The target is a bacterial helix-hairpin-helix domain-containing protein, or possibly one domain of it: MHTISGRRNHRGAVKAKRSRPPEELQNIPGVGPSLARDLTDLGYDRVSQLRGSDPEQMYQKLCALRGEHIDRCVLYVFRCAVYFAGNSVHDPELLKWWNWKDAK

The starting binder is a nanobody: EVQLLESGGGLVQPGGSLRLSCAASGRTSGIFSMGWFRQAPGKGREFVATIIVIPGKTYYGDSVKGRFTISRDNSKNTAYLQMNSLRAEDTAVYYCAASTGYSIYTRSAEDYNYWGQGTQVTVSS

Co-folded model of the target and the binder:
Amino acid sequence: MHTISGRRNHRGAVKAKRSRPPEELQNIPGVGPSLARDLTDLGYDRVSQLRGSDPEQMYQKLCALRGEHIDRCVLYVFRCAVYFAGNSVHDPELLKWWNWKDAK
Amino acid sequence: EVQLLESGGGLVQPGGSLRLSCAASGRTSGIFSMGWFRQAPGKGREFVATIIVIPGKTYYGDSVKGRFTISRDNSKNTAYLQMNSLRAEDTAVYYCAASTGYSIYTRSAEDYNYWGQGTQVTVSS
């Protein structure tokens, strides 16, 4: 994990502010460093914590947290992410985050 | 809470067709998938078909693949099961089921949170 959630080195090494988002979250399809940081800001440190989450709520909370409208493809990535986290065996088509766009 | 109401069951001759409907009501916005299971006398529930609401991906049990088609009208929150080329072995009570919360694996009955009351399909000459 983590975090790296435990926040900082205490042993006299050069103290660097941890700006890297958790590497585990970047295993999620479509999640790079920026979205991993977004997920951390929403309270997710590990993939397993996404299980059972509501992607619409995740998206709305992120918009509120940033104080702006965020591109809707982020919602599609969140749908894919919750599916990814909730299943040990995956349909390859459902790992393509763009397939989670709104139905017509 | 979601309520599911099946309709369209009945008596049909071998080779015939039926279309089952499952109307969802209540808090339907959280539905991840809708599907059909069936239970013949003396048997456990068998997976028939499921549709994931977004992105509309469908899955079928091996015994019905090529003969049955699941679809959904999102505006009506209704899933349909078109059953063609019916056989005596398709005789069963058919149950509609719905899953919420983007749960795992949609082919297993344990993955479904809500169930209808069932509709009888009888295929008999």
């Amino acid at each position: 994990m983590h975090t790296i959630s435990g926040r900082r080195n205490h042993r006299g090494a050069v103290k660097a502010k941890r700006s890297r988002p958790p590497e585990e979250l970047q295993n999620i399809p479509g999640v790079g460093p920026s979205l991993a940081r977004d997920l951390t800001d929403l309270g997710y440190d590990r993939v397993s914590q996404l299980r059972g989450s509501d992607p619409e709520q995740m998206y709305q909370k992120l918009c509120a947290l940033r104080g702006e409208h965020i591109d809707r493809c982020v919602l599609y990535v969140f749908r894919c992410a919750v599916y990814f986290a909730g299943n040990s065996v995956h349909d390859p088509e459902l790992l393509k985050w763009w397939n989670w766009k709104d139905a017509k | 809470e979601v309520q599911l109401l099946e309709s369209g069951g009945g008596l049909v001759q071998p080779g015939g067709s039926l279309r089952l409907s499952c109307a969802a009501s209540g808090r339907t916005s959280g539905i991840f998938s809708m599907g059909w299971f069936r239970q013949a006398p003396g048997k456990g529930r068998e997976f028939v078909a499921t549709i994931i609401v977004i992105p509309g991906k469908t899955y079928y049990g091996d015994s019905v693949k090529g003969r049955f088609t699941i679809s959904r009208d999102n505006s009506k929150n209704t899933a349909y099961l078109q059953m063609n080329s019916l056989r005596a072995e398709d005789t069963a009570v058919y149950y509609c089921a719905a899953s919420t919360g983007y749960s795992i694996y949609t082919r297993s009955a344990e993955d479904y949170n809500y169930w209808g009351q069932g509709t009888q399909v009888t295929v008999s000459s």

Residues are numbered sequentially along each chain, not by an antibody scheme. The site is largely helical, with a nonpolar patch formed by target P55, V82, Y83, L94 and W100. Binder F32 in CDR1, I54 and P55 in CDR2, and Y102 in CDR3 all gather around target W100. Binder K57 forms a salt bridge and Y59 a hydrogen bond with target D91, while binder I104 and Y105 meet the target at G86 and N87. All structures here, and every gain or loss in binding, are computed and have not been checked by experiment.

Design 1 applies I54G, P55K and G101P to the starting sequence, which is the first parent, and comes out behind in the prediction. In the parent, binder I54 and P55 cover target W100, with P55 also reaching L94 and N99, while binder G101 only grazes target G52 and S53. The variant has no reliable pose. Removing one nonpolar side chain and making its neighbor charged may uncover the tryptophan, but the mutations cannot be judged separately.

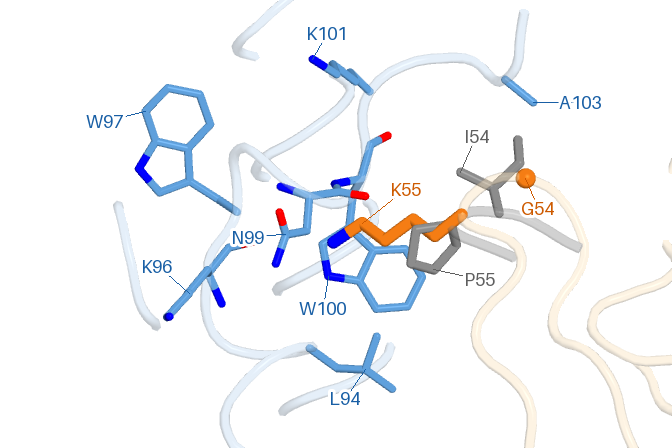
Binder P55K and I54G are laid onto the parent's pose near target L94, N99 and W100, with old side chains gray, new ones orange and target residues blue. Only one of the repeated predictions is pictured each time, with dashes for its possible hydrogen bonds; the discussion ignores those that don't recur across predictions.

Design 2 carries I54H alone and is predicted to bind much more weakly. A polar ring replaces the aliphatic side chain resting on target W100, and the binder can no longer be placed with confidence. Histidine appears to fit poorly with the rest of this parent, though there are no new contacts to show why.

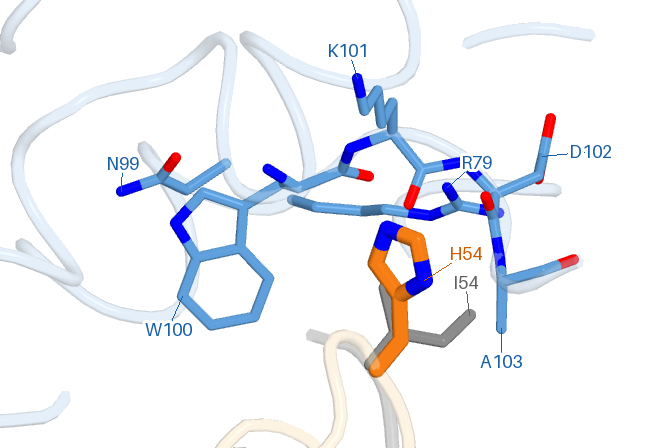
Binder I54H is laid onto the parent's pose beside target R79, W100 and K101.

Design 3, with F32Y, Y59I and Y102H, underperforms in silico. No dependable complex emerges, so the explanation is an inference. Isoleucine cannot supply the hydrogen bond that Y59 makes to target D91. Histidine offers target P55, V82 and W100 a smaller, more polar ring than Y102, and F32Y adds a hydroxyl near W100.

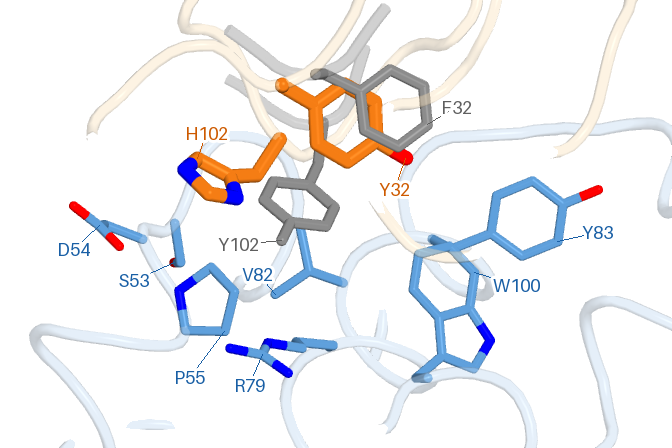
Binder Y102H and F32Y are shown with target P55, V82, Y83 and W100.

Design 4 combines I54H, P55V, I104G and Y105M, and is predicted to bind more tightly. Binder H54 lies against target W100 and R79, hydrogen bonding to R79 and to the backbone of K101. Binder V55 keeps the proline's contacts with target L94, N99 and W100. In CDR3, G104 trades side-chain packing on target G86 and N87 for a backbone hydrogen bond to N87, while M105 loses the bond that Y105 made there. Binder Y102 gains contact with target Y83 and its own backbone bond to N87, and binder S103 meets G86, although Y59 loses its packing against D91.

The histidine that was disfavored alone now has a place. Perhaps removing the adjacent proline lets CDR2 adjust, or glycine lets CDR3 settle closer, but no variant isolates either effect. This design becomes the parent.

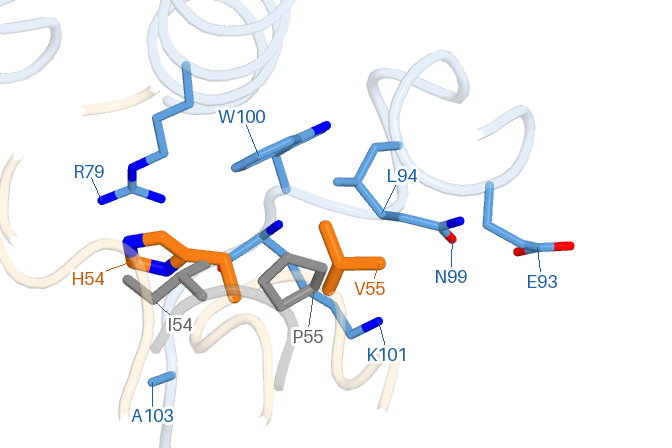
Binder I54H and P55V are shown with target R79, L94, N99, W100 and K101.

Design 5 introduces K57G, Y102P and G104P, and the calculation strongly disfavors it. In the parent, K57 pairs with target D91, and the Y102 ring lies among target P55, R79, V82, Y83 and W100. Both side chains are gone, and the pose is uncertain. Proline also lacks an amide hydrogen and restricts the backbone, which could disrupt the bonds from binder positions 102 and 104 to target N87.

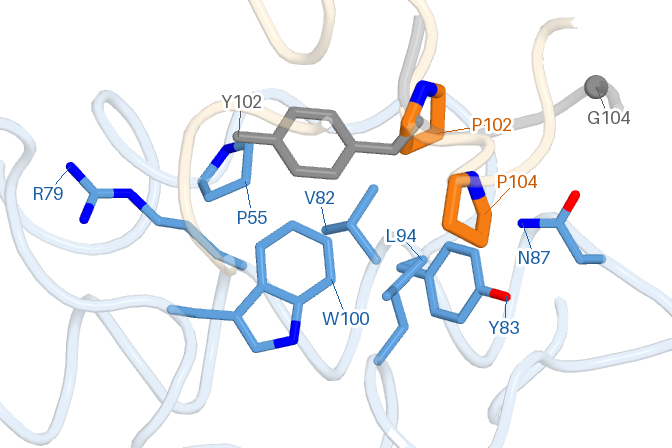
Binder Y102P and G104P are laid onto the parent's pose near target V82, Y83, N87 and W100.

Design 6 joins F32Y to the reversions H54I, V55P and G104I, and is expected to be a much weaker binder. It yields no trustworthy pose. Isoleucine cannot reproduce the side-chain hydrogen bonding available to H54 near target R79 and K101, and restoring bulk at binder position 104 may hinder its backbone's approach to target N87. The effect of F32Y beside target Y83 and W100 remains unresolved.

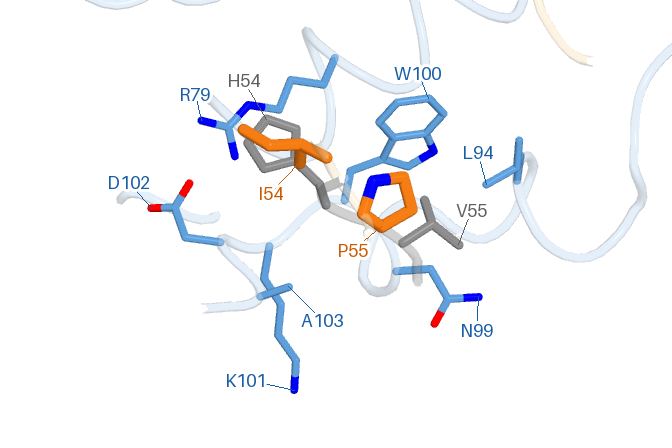
Binder H54I and V55P appear beside target R79, L94, W100 and K101.

Design 7 makes the single CDR2 mutation Y59R and comes out behind in the prediction. Tyrosine hydrogen bonds to target D91, whereas arginine finds no lasting partner despite its complementary charge. Binder V55 also loses target W100, and binder S103 loses G86. The placement of the donor seems to matter more here than an added positive charge.

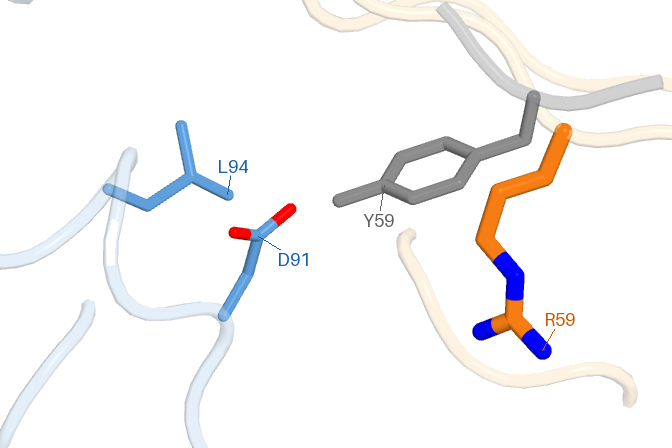
Binder Y59R is shown with target D91 and L94.

Design 8, carrying V53W, S99A and S103E, outperforms the parent in silico by a wide margin. Where binder S103 met only target G86, E103 also lies against R51 and hydrogen bonds to the backbone of G52. Binder W53 just brushes target A103, as valine did, and position 99 still makes no stable contact. Framework N74 gains a hydrogen bond to the backbone of target A103, while H54 loses its bond to K101. A longer, acidic side chain reaching toward an arginine is the most visible explanation, although the other mutations could help by shaping the loops. All three are carried forward in the new parent.

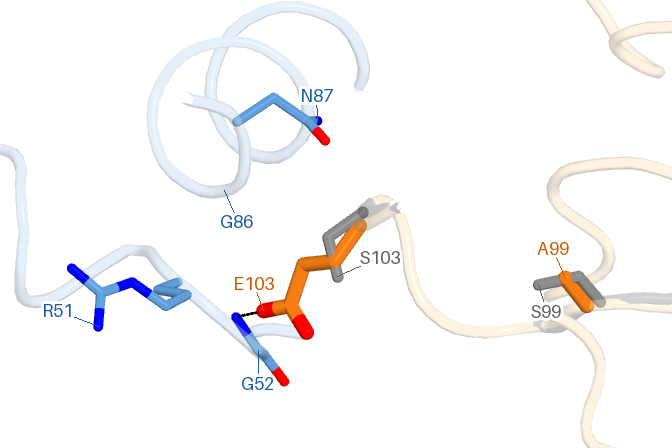
Binder S103E and S99A are shown with target R51, G52, G86 and N87.

Design 9 has H54T, V55I and E103S, and is predicted to bind far more weakly. Binder T54 gives up the histidine's packing on target R79 and only skims W100. Binder I55 keeps target L94 and N99 but loses W100, as does binder I52. Serine at 103 no longer reaches target R51 or G52, and binder N74 lets go of target A103 and K104. Both loops appear to loosen.

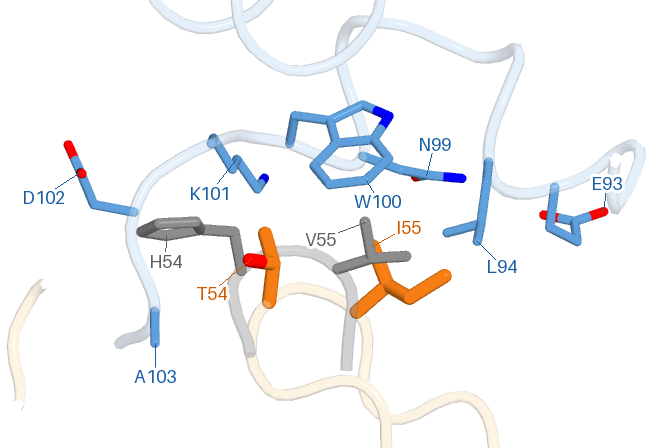
Binder V55I and H54T appear near target L94, N99, W100 and K101.

With S29A, Y59F and G104H, design 10 falls far behind in the prediction. Binder S29 hardly contacts target E56, so the other mutations are likelier causes, though no credible pose is available to check. Phenylalanine lacks the hydroxyl that Y59 offers target D91, and histidine may crowd the spot where the G104 backbone bonds to target N87.

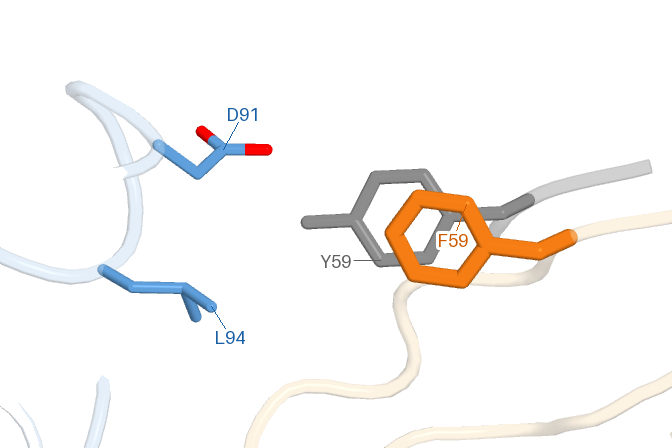
Binder Y59F is shown beside target D91 and L94.

Design 11 brings S29D, V55F, Y102V and G104A, and is heavily disfavored by the calculation. The binding mode is unresolved. Valine probably cannot cover the surface that Y102 spans from target P55 to W100, while phenylalanine may be too large for the place V55 occupies by target L94 and N99. The other mutations put an acid near target E56 and a methyl group near N87.

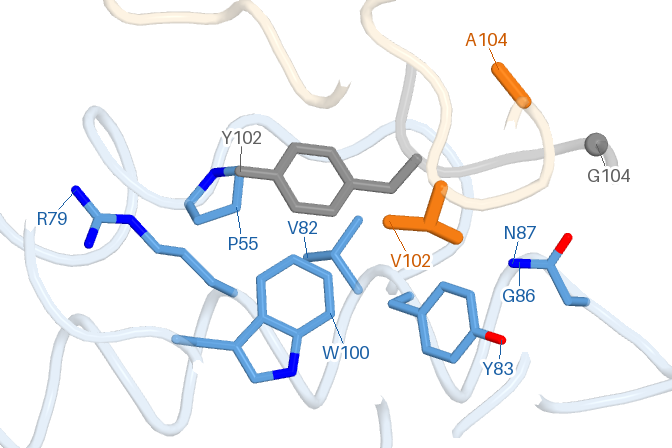
Binder Y102V and G104A are laid onto the parent's pose near target V82, Y83, N87 and W100.

Design 12 contains W53T, H54T, V55I and E103S, and is expected to be a far weaker binder. Binder T54 makes a backbone-to-backbone hydrogen bond with target A103 in place of the histidine's packing on R79 and W100, and T53 has no persistent contact. As in design 9, binder positions 52 and 55 leave target W100, and S103 falls short of R51 and G52. The salt bridge from K57 to target D91 also breaks. The new backbone bond apparently cannot offset these losses.

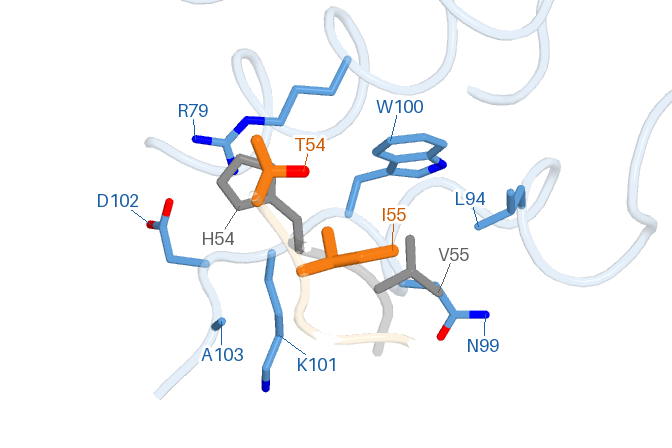
Binder H54T and V55I are shown with target R79, L94, W100 and A103.

Design 13 places N113D in CDR3 and comes out about level with the parent in the prediction. Neither asparagine nor aspartate engages the target steadily, which fits the lack of change. The mutation is not kept.

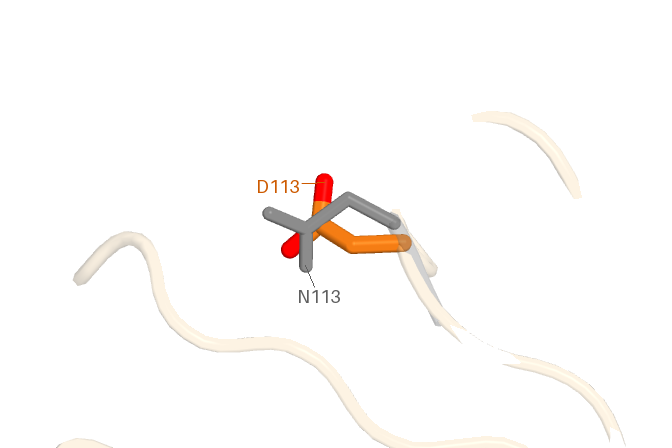
Binder N113D is shown with no target residue close enough to draw.

Design 14, made of I52M, V55I, K57A and Y102R, underperforms badly in silico. The parent's I52 and V55 both sit against target L94 and W100, and both change shape here. Alanine removes the salt bridge to target D91, and arginine replaces the Y102 ring with a positive charge close to target R79. Any of these could contribute, and no convincing pose is found to distinguish them.

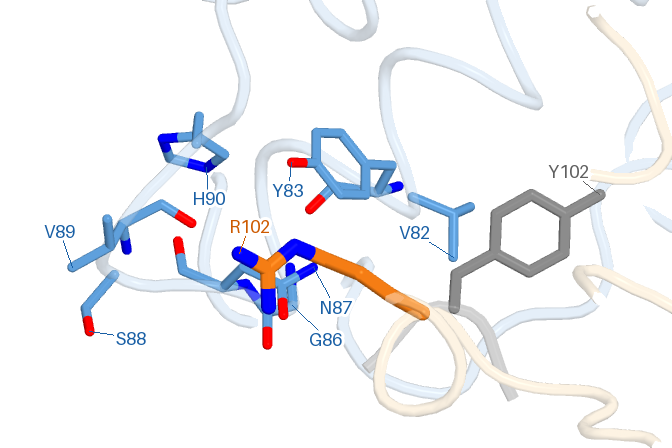
Binder Y102R is laid onto the parent's pose near target V82, Y83, G86 and N87.

Design 15 introduces V55P, A99G and E103S, and is predicted to bind much more weakly. Binder P55 touches the same target residues as valine, and G99 stays out of steady contact, but S103 again loses target R51 and G52. Binder H54 shifts from target W100 to A103, which binder R72 also touches. Meanwhile binder I52 leaves target L94, and N74 loses its hydrogen bond to A103. The new contacts around target A103 seem a poor exchange for those given up.

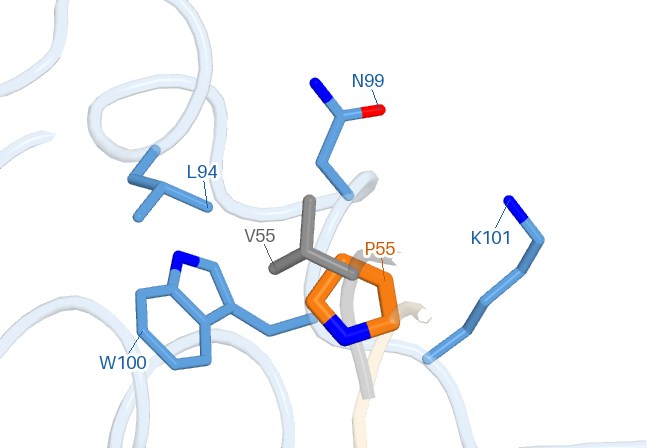
Binder V55P appears with target L94, N99, W100 and K101.

Design 16 carries only Y102F, and the calculation strongly disfavors it. Phenylalanine retains the packing against target P55, R79, V82, Y83 and W100, along with the backbone hydrogen bond to N87. The comparison isolates the tyrosine hydroxyl as important to the prediction, but the contacts do not explain why.

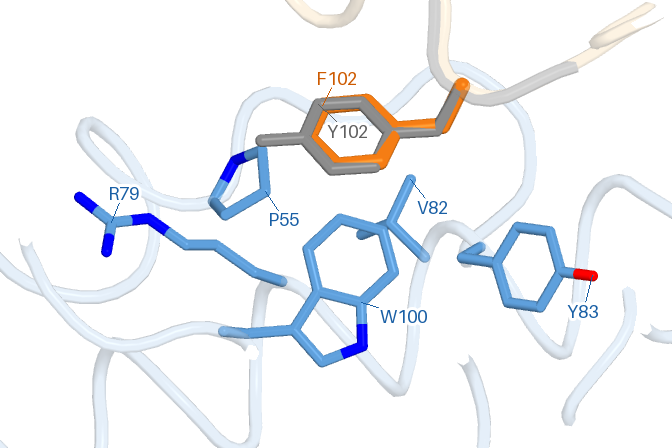
Binder Y102F is shown among target P55, R79, V82, Y83 and W100.

Design 17 combines R27S, K57M and Y102F, and lands well behind in the prediction. Binder R27 has no regular target partner, but uncharged methionine cannot preserve the salt bridge from K57 to target D91. Y102F alone is already costly. Here the pose also becomes uncertain, possibly because that salt bridge is missing.

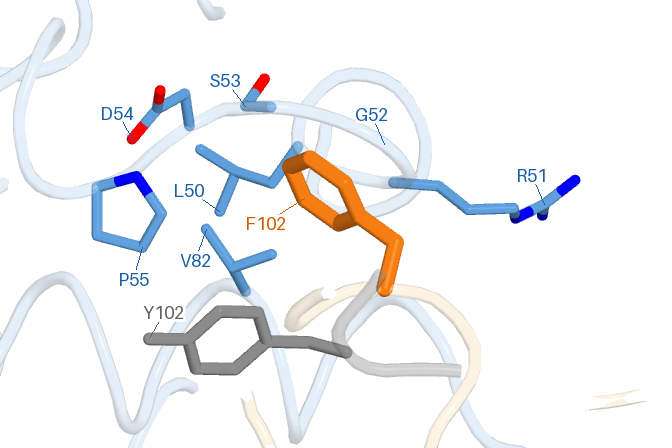
Binder Y102F is laid onto the parent's pose near target R51, G52, P55 and V82.

Design 18 makes the CDR1 mutation F32I and is expected to be a stronger binder. Phenylalanine rested on target Y83 and W100, whereas isoleucine only brushes W100. The gains appear elsewhere: binder M105 now lies against target Y83, and H54 recovers its hydrogen bond to the backbone of target K101. The smaller side chain may leave room for the other loops to seat better. The mutation is kept.

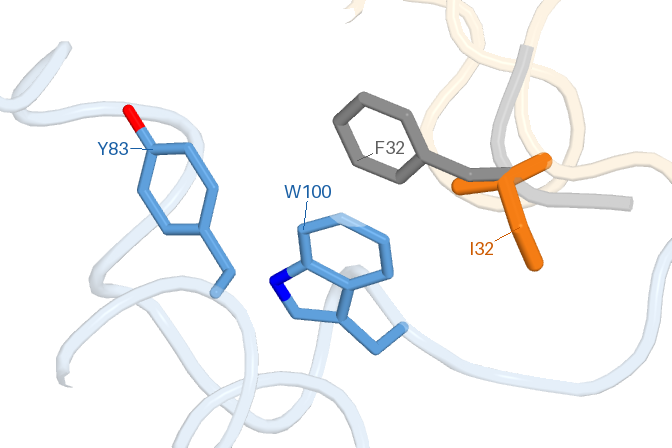
Binder F32I is shown beside target Y83 and W100.

The best design overall is design 18, which carries F32I, V53W, I54H, P55V, S99A, S103E, I104G and Y105M. It is predicted to bind far more tightly than the start, and its interface is modelled with confidence.

Its sequence is: EVQLLESGGGLVQPGGSLRLSCAASGRTSGIISMGWFRQAPGKGREFVATIIWHVGKTYYGDSVKGRFTISRDNSKNTAYLQMNSLRAEDTAVYYCAAATGYEGMTRSAEDYNYWGQGTQVTVSS

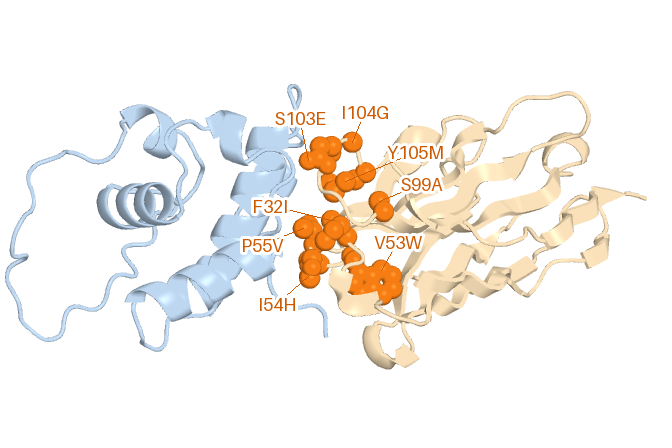
The whole final complex is shown with the target pale blue, the binder pale orange and the side chains that differ from the start as orange spheres.

The predictions favor a binder that surrounds target W100 and L94 with closely fitting side chains: aliphatic I52 and V55, and a histidine at 54 that also reaches target R79 and the K101 backbone. That histidine depends on context, since it is favored only alongside other loop changes. Binder position 102 needs tyrosine, hydroxyl included, across target P55, R79, V82, Y83 and W100. At binder position 32, isoleucine is preferred to phenylalanine, with M105 then covering target Y83.

Around this core, the calculation favors lysine at 57 and tyrosine at 59 facing target D91, glutamate at 103 reaching the target G52 backbone, and glycine at 104 beside target N87. Framework N74 adds a hold on target A103 and K104. Support for binder positions 52, 55, 57, 103 and 104 comes only from combined mutations, so those preferences are less certain. The changes to avoid, on these predictions, are those that pull CDR2 off target W100, remove the partners of target D91, replace binder Y102, shorten E103 to serine or add bulk at G104.